Substitutions in a nanobody against a nuclear transport factor 2 family protein

The target was a nuclear transport factor 2 family protein from Flavobacterium.

Target sequence: MNKTHFDVVEDADMRLSDALVSQDVGALLHLLHPDAIYTSPHGEVFVGSRNCPASNPQLYRITRLETLERTINFFNSVAVVTAIEKREGLYMDIPFKDLYSTTRMWRFNRNWQMIAATSVII

Starting nanobody, numbered sequentially like the target: DVQLVESGGGSVQAGGSLRLSCAASGKNSNFYVMGWFRQAPGKEREGVAAGFRVGGRTYYADSVKGRFTVSLDNAENTVYLQMNSLKPEDTALYYCAAAHSTYNGEFLEETMRYWGQGTQVTVSS

The predicted pose of the binder on its target:
């Protein structure tokens, strides 16, 4: 295990969580690859970081996020993060509060950017 | 800034018991895993026991299974170690440690972000 890569990916993943909770779209877009792919808990696929629901806080915003577990694994230049998260927020002005199992894929190319993510409600 | 404060160390005769506690305080003190490492004189530091926030999951080193019980109080960000049937080989400086993530689900020294100062446990024969 490369400790430096572990620390950097952990910090990036935590900064992603902070950006989501603070609705900091600039920070979010910096952490995401422009062509990043997100699959929602309802099976809808969003291609491109600007098309991700969290890039439009008027439509989708997380107001509270609690990460209960985070596990990081490495596959060459890709880091796979799995997490158990409680998320509260608003989707199309409808409140939600659910527990999620999430997989996030980070790729190193000069820096770490998230290239894909998927979440399921559990 | 996060601080881990251990308490409960001391001296006891073989066969005795001690209970260690470690409270986390400060910004971002909400950890996914908290646990205990120990270091005896002249030896490498080793993992002893850990509590995880999800599912009541725990880790124990083989040398302490059945004798030590770890518990995690998420509301108080405090981890406890009940040490029963203590042996002279358990003599060590015990460190509390906490992490935001695991590598491959494992309790590893290398992934710990915060460390306590240590509390001495001495078991006399």
């Amino acid at each position: 295990m490369n400790k430096t890569h572990f620390d950097v990916v952990e910090d990036a993943d935590m900064r992603l969580s902070d950006a989501l909770v603070s609705q900091d779209v600039g920070a979010l877009l910096h952490l995401l690859h422009p062509d990043a792919i997100y699959t929602s808990p309802h099976g809808e696929v969003f291609v491109g970081s600007r098309n991700c629901p969290a890039s439009n806080p008027q439509l989708y915003r997380i107001t509270r996020l609690e990460t209960l577990e985070r596990t990081i694994n490495f596959f060459n230049s890709v880091a796979v993060v799995t997490a158990i998260e409680k998320r509260e927020g608003l989707y199309m002005d409808i409140p939600f509060k659910d527990l999620y199992s999430t997989t996030r894929m980070w790729r190193f190319n000069r820096n770490w950017q998230m290239i894909a993510a998927t979440s399921v409600i559990i | 800034d996060v601080q881990l404060v251990e308490s409960g160390g001391g001296s006891v005769q073989a066969g005795g018991s001690l209970r260690l506690s470690c409270a986390a305080s400060g910004k971002n003190s909400n950890f996914y895993v908290m646990g205990w490492f120990r270091q005896a004189p002249g030896k490498e530091r080793e993992g002893v026991a850990a509590g995880f926030r999800v599912g009541g999951r725990t880790y124990y080193a083989d040398s302490v299974k059945g004798r030590f019980t770890v518990s995690l109080d998420n509301a108080e960000n405090t981890v406890y170690l009940q040490m029963n049937s203590l042996k002279p080989e358990d003599t060590a400086l015990y460190y509390c440690a906490a992490a935001h993530s695991t590598y491959n689900g494992e309790f590893l020294e290398e992934t710990m972000r915060y460390w306590g100062q240590g509390t001495q446990v001495t078991v006399s024969s």

All structures and binding changes here came from computed predictions, and none was measured.

The first mutant changed the nanobody's tyrosine 103 to arginine and underperformed the starting design in silico. In CDR3, Tyr103 had rested against the target's Met1, Phe6 and Phe74, whereas arginine reached only Phe6. A flexible, charged side chain was probably a poor cover for this nonpolar patch. The starting design remained the running best.

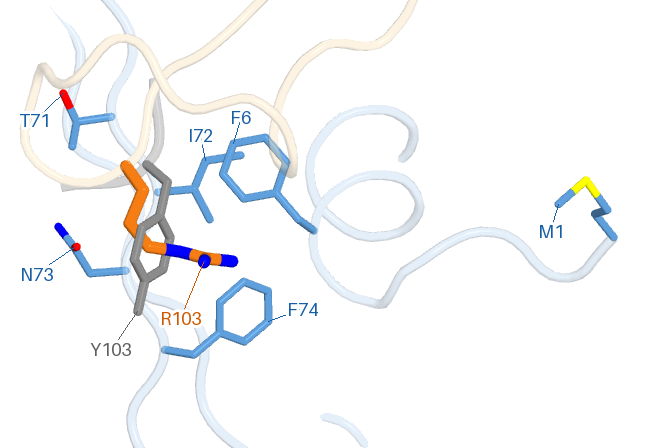
Tyrosine 103 to arginine, with the old side chain in gray, the new one in orange and target residues, including Met1, Phe6 and Phe74, in blue. Only one of the repeated predictions is pictured each time, with dashes for its possible hydrogen bonds; some don't hold up in repeat predictions, and the text doesn't count them.

Changing serine 101 to histidine in CDR3 gave a mutant predicted to bind much more weakly, and it was dropped. Ser101 had hydrogen-bonded to the target's Glu10 while nestling against Arg70 and Ile72. The mutant could not be placed reliably on the target, which suggested that this site had no room for a ring.

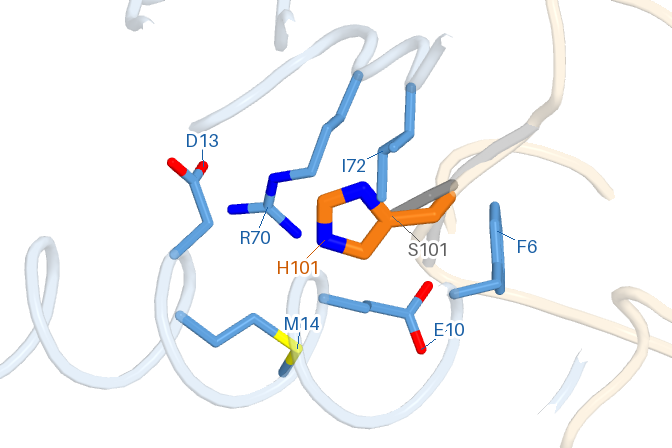
Serine 101 to histidine, overlaid on the earlier design's pose near target Glu10, Arg70 and Ile72.

Asparagine 30 to aspartate in CDR1, together with valine 54 to serine in CDR2, outperformed the running best in silico and replaced it. Asn30 had only grazed the target's Glu66, and aspartate found no stable partner. Ser54 lay against target Leu68 as valine had, and the nanobody's Arg53 now joined it there. These modest shifts did not clearly explain the gain or show which substitution produced it.

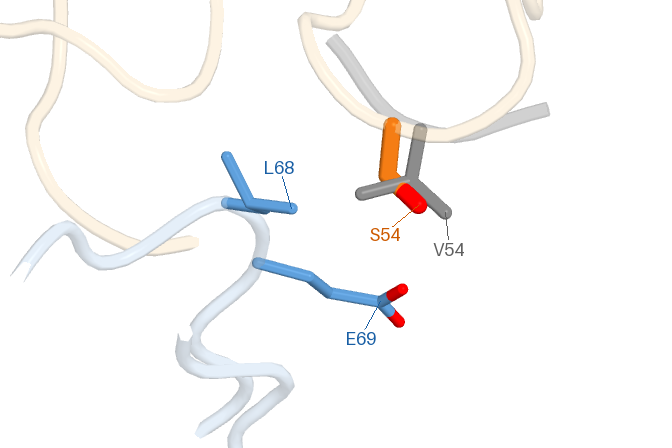
Valine 54 to serine beside target Leu68 and Glu69.

With tyrosine 32 changed to threonine in CDR1, the nanobody was predicted to bind much more tightly and became the running best. Threonine kept the tyrosine's contacts with Leu68 and Glu69 on a target strand and added Thr67. The nanobody's Ser54 also gained a main-chain hydrogen bond with Leu68 and contact with Glu69. Removing the bulky ring apparently let both loops settle closer to the strand.

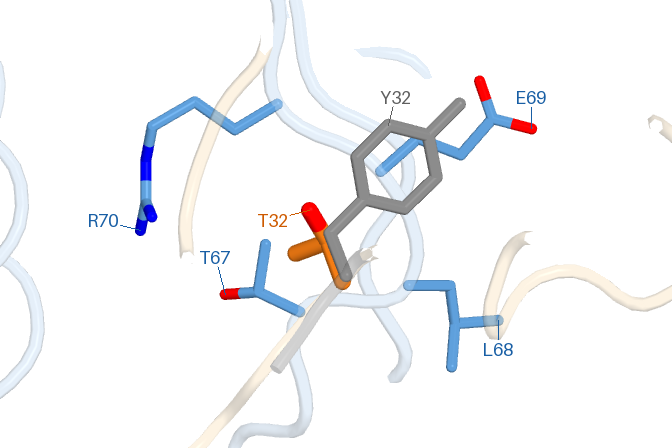
Tyrosine 32 to threonine along target Thr67, Leu68 and Glu69.

A mutant carrying asparagine 104 to valine underperformed by a wide margin in silico and was set aside. In CDR3, Asn104 had paired its backbone with the target's Ile72 and hydrogen-bonded to Asn73. With valine, no dependable pose emerged. Its branched, nonpolar side chain could not offer an amide's hydrogen bonds and may also have strained the loop.

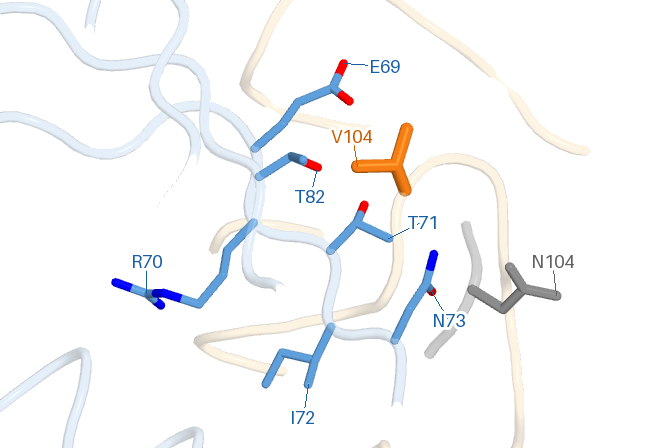
Asparagine 104 to valine, overlaid on the earlier design's pose near target Ile72 and Asn73.

Threonine 32 to arginine, combined with arginine 113 to leucine in CDR3, was predicted to weaken binding greatly, so neither was kept. Arg32 hydrogen-bonded to the backbone of target Thr67 but lost Glu69. Leucine gave up the salt bridge from Arg113 to target Glu10, and the nanobody's His100 slipped off Glu10 and Met14. Either added bulk at 32 or lost charge at 113 could have been responsible.

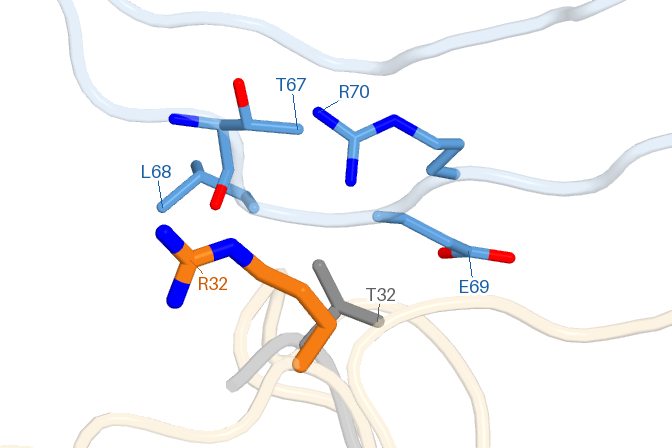
Threonine 32 to arginine near target Thr67, Leu68 and Glu69.

The mutant with tyrosine 103 changed to threonine underperformed the running best in silico and was discarded. Threonine hydrogen-bonded to the backbone of target Ile72 but left Met1 and Phe6, and the backbone link between nanobody Ser54 and target Leu68 also disappeared. The new polar contact evidently did not repay the loss of nonpolar cover.

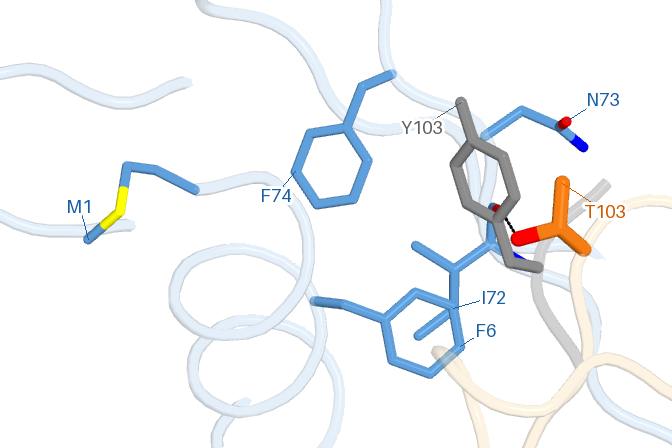
Tyrosine 103 to threonine near target Met1, Phe6 and Ile72.

Two CDR3 substitutions, histidine 100 to arginine and glutamate 106 to arginine, gave a mutant predicted to bind more tightly, which became the running best. Arg100 preserved the histidine's contacts with target Glu10, Met14 and Arg70 and added a salt bridge to Glu10. The nanobody's Ser101 gained a hydrogen bond to Arg70, although its Arg53 lost a salt bridge to Glu66. Position 106 had no lasting target contact in either form. Charge pairing at Glu10 was a plausible cause, but neither substitution was tested alone.

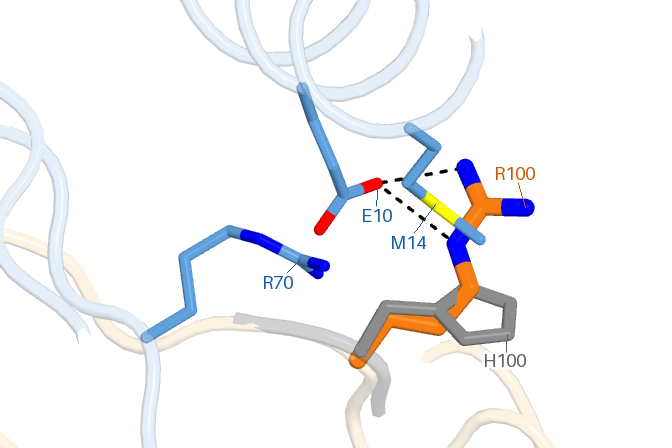
Histidine 100 to arginine beside target Glu10, Met14 and Arg70.

Returning threonine 32 to tyrosine while changing arginine 113 to lysine produced a mutant that greatly underperformed in silico and was not retained. Lys113 formed salt bridges with target Asp7 and Glu10, where arginine had by then only brushed Glu10. Tyr32, however, lost target Thr67, and nanobody Ser54 lost its backbone bond to Leu68. This undid contacts gained with threonine, again suggesting that the ring held the loops away, though lysine may have contributed.

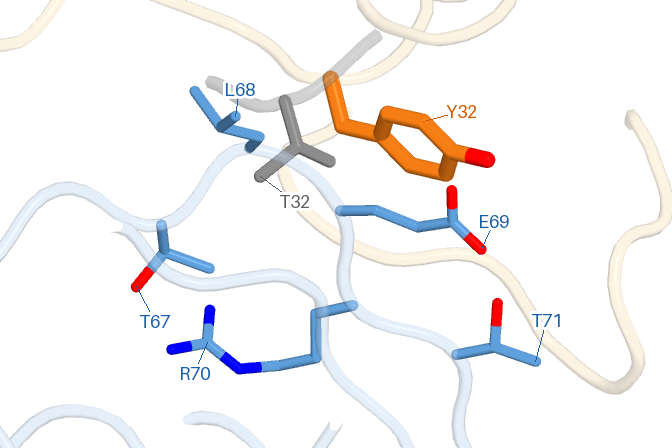
Threonine 32 to tyrosine beside target Thr67, Leu68 and Glu69.

Much weaker binding was predicted for threonine 32 to valine with tyrosine 103 to asparagine, and the running best stood. Valine, similar to threonine in shape but lacking its hydroxyl, lost target Thr67, while nanobody Phe52 and Ser54 let go of Glu69. Asn103 hydrogen-bonded to target Ile72 and Asn73 and kept Met1, but abandoned Phe6. With both sites disturbed, the cost could not be apportioned.

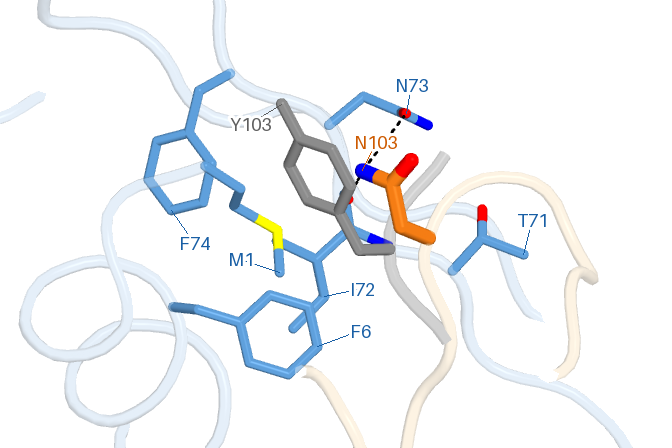
Tyrosine 103 to asparagine near target Met1, Phe6, Ile72 and Asn73.

Tyrosine 103 to isoleucine, paired with arginine 113 to lysine, underperformed markedly in silico and was rejected. Isoleucine touched target Phe6, but Met1 lost contact with both this position and the nanobody's Glu110. Lys113 again bridged to target Asp7 and Glu10. Nonpolar character alone seemed insufficient at 103, although the effect of lysine was not separated.

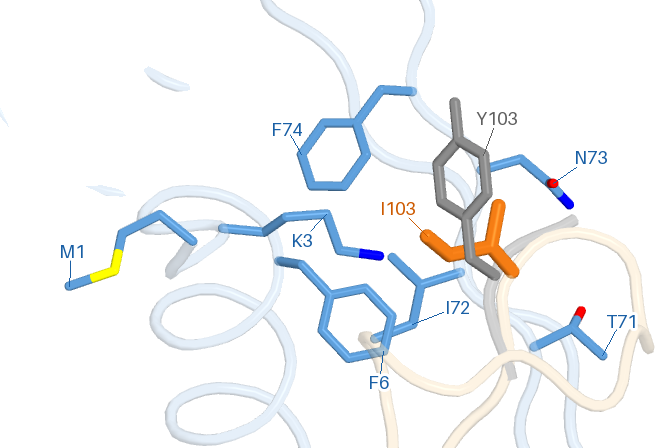
Tyrosine 103 to isoleucine near target Met1 and Phe6.

The mutant combining serine 101 to threonine and threonine 102 to serine was predicted to bind more weakly and was not carried forward. Thr101 added contact with target Thr71 but lost its hydrogen bond to Arg70 and its backbone bond to Glu10. Ser102 kept the main-chain pairing with target Arg70 and Ile72, yet lost some of threonine's other bonds to Arg70 and Thr71. Moving even a methyl group between these CDR3 neighbours appeared to upset a close fit.

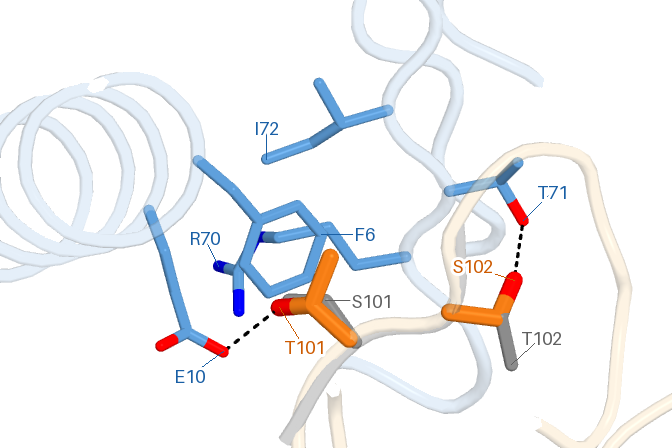
Serine 101 to threonine and threonine 102 to serine near target Glu10, Arg70, Thr71 and Ile72.

Aspartate 30 to phenylalanine with threonine 102 to tyrosine greatly underperformed the running best in silico, and both were dropped. Asp30 had come to rest against target Met14, whereas phenylalanine only skimmed Thr67. Tyr102 retained the backbone pairing and lay over target Glu69 and Thr71, but lost threonine's side-chain hydrogen bonds to Thr71 and the Arg70 backbone. Those short-range bonds may have mattered more than added surface, though either ring could have done the harm.

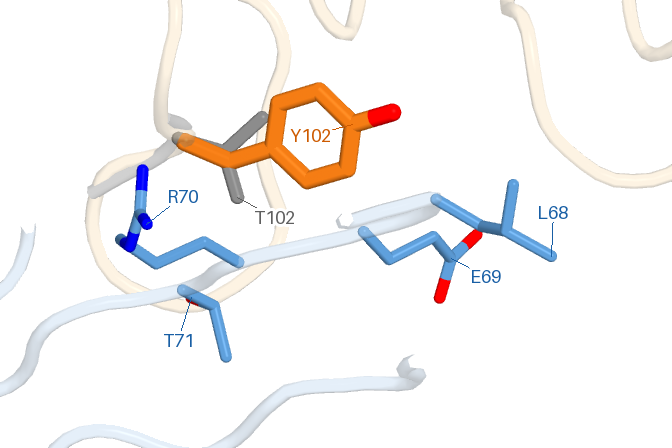
Threonine 102 to tyrosine along target Glu69, Arg70 and Thr71.

On its own, tyrosine 103 to histidine was predicted to weaken binding sharply, leaving the running best unchanged. Histidine touched target Met1 and hydrogen-bonded to Asn73 but no longer met Phe6. A smaller, more polar ring apparently could not span the patch that tyrosine covered.

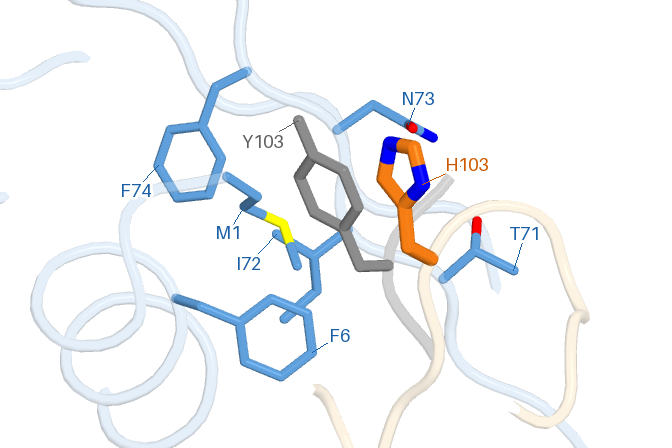
Tyrosine 103 to histidine near target Met1, Phe6 and Asn73.

Serine 101 to threonine together with tyrosine 103 to arginine underperformed heavily in silico and was set aside. Thr101 again lost hydrogen bonds to target Arg70 and Glu10, and Arg103 lay against Phe6 and Phe74 without reaching Met1. The nanobody's Thr32 also came away from target Thr67 and Leu68. Each substitution had appeared in a weaker mutant before, and both may have contributed here.

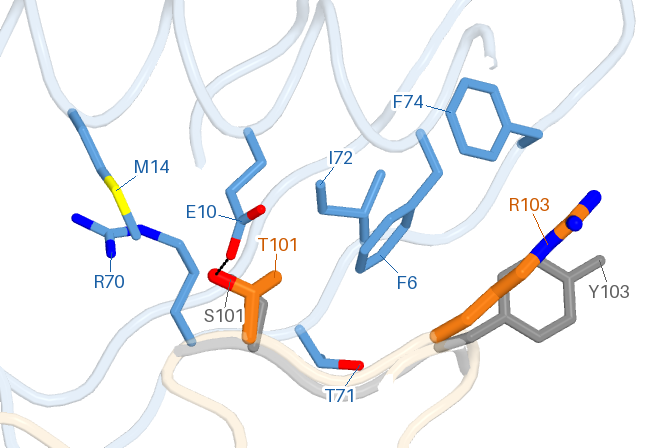
Serine 101 to threonine and tyrosine 103 to arginine near target Phe6, Glu10, Arg70 and Phe74.

When serine 101 to tyrosine was combined with glycine 105 to threonine in CDR3, predicted binding was far weaker, and the mutant was discarded. Ser101 had fitted among target Phe6, Glu10, Arg70 and Ile72, and the Gly105 backbone had hydrogen-bonded to Thr71. The mutant had no trustworthy pose. Crowding at 101 would agree with the histidine result, though losing glycine's flexibility could also have distorted the loop.

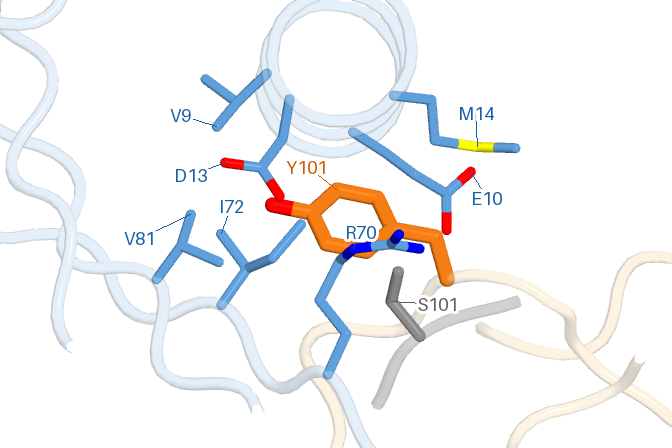
Serine 101 to tyrosine, overlaid on the earlier design's pose near target Glu10, Met14, Arg70 and Ile72.

Arginine 100 to isoleucine with tyrosine 103 to glutamine fell far below the running best in silico and was not kept. Ile100 still touched target Glu10 and Met14 but lost the salt bridge and the backbone bond to Arg70. Gln103 left target Met1 and made only glancing contact with Phe6, Ile72 and Asn73. The loss of charge pairing and of aromatic cover were both plausible causes.

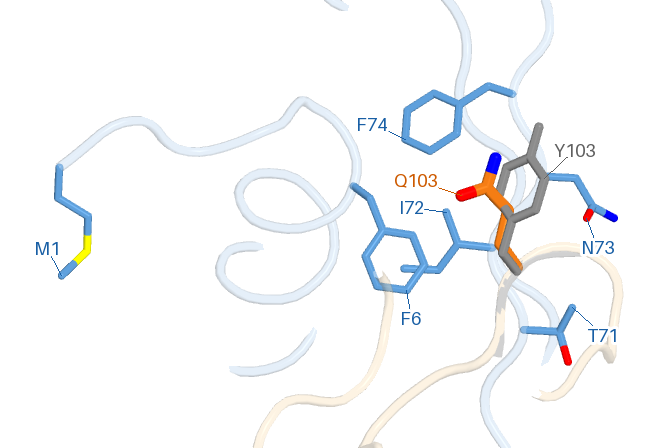
Tyrosine 103 to glutamine near target Met1, Phe6, Ile72 and Asn73.

The best design overall carried asparagine 30 to aspartate, tyrosine 32 to threonine, valine 54 to serine, histidine 100 to arginine and glutamate 106 to arginine. It was predicted to bind much more tightly than the starting nanobody, with a confidently modelled interface.

Final sequence: DVQLVESGGGSVQAGGSLRLSCAASGKNSDFTVMGWFRQAPGKEREGVAAGFRSGGRTYYADSVKGRFTVSLDNAENTVYLQMNSLKPEDTALYYCAAARSTYNGRFLEETMRYWGQGTQVTVSS

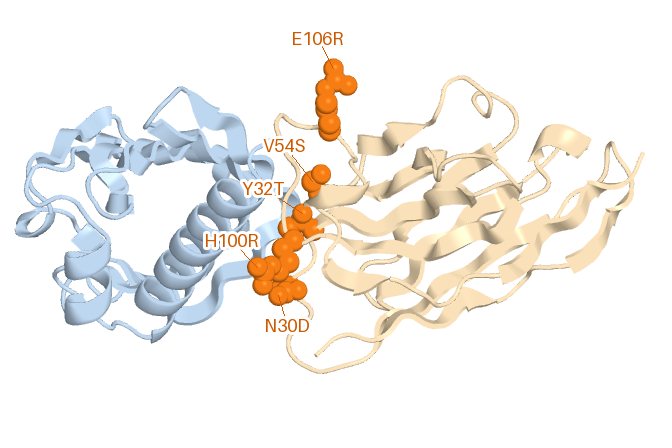
The final complex, with the target in pale blue, the nanobody in pale orange and the side chains that differ from the start as orange spheres.

The predictions favored a binder whose CDR3 paired its backbone with the target strand from Arg70 to Asn73, supported by small or polar residues: serine at 101, threonine at 102, asparagine at 104 and glycine at 105. They favored tyrosine at 103, spanning target Met1 and Phe6, over every replacement tried. Along target Thr67 to Glu69, they preferred a small threonine at 32, with Ser54 bonding to the strand nearby. Arginine at 100 suited target Glu10 and Met14, although it, like Ser54, was introduced only alongside another substitution.

The modelled results argued against bulk at nanobody positions 32 and 101, valine at 104, and trading the tyrosine at 103 for extra hydrogen bonds. New salt bridges from position 113 did not rescue mutants that had lost close contacts elsewhere.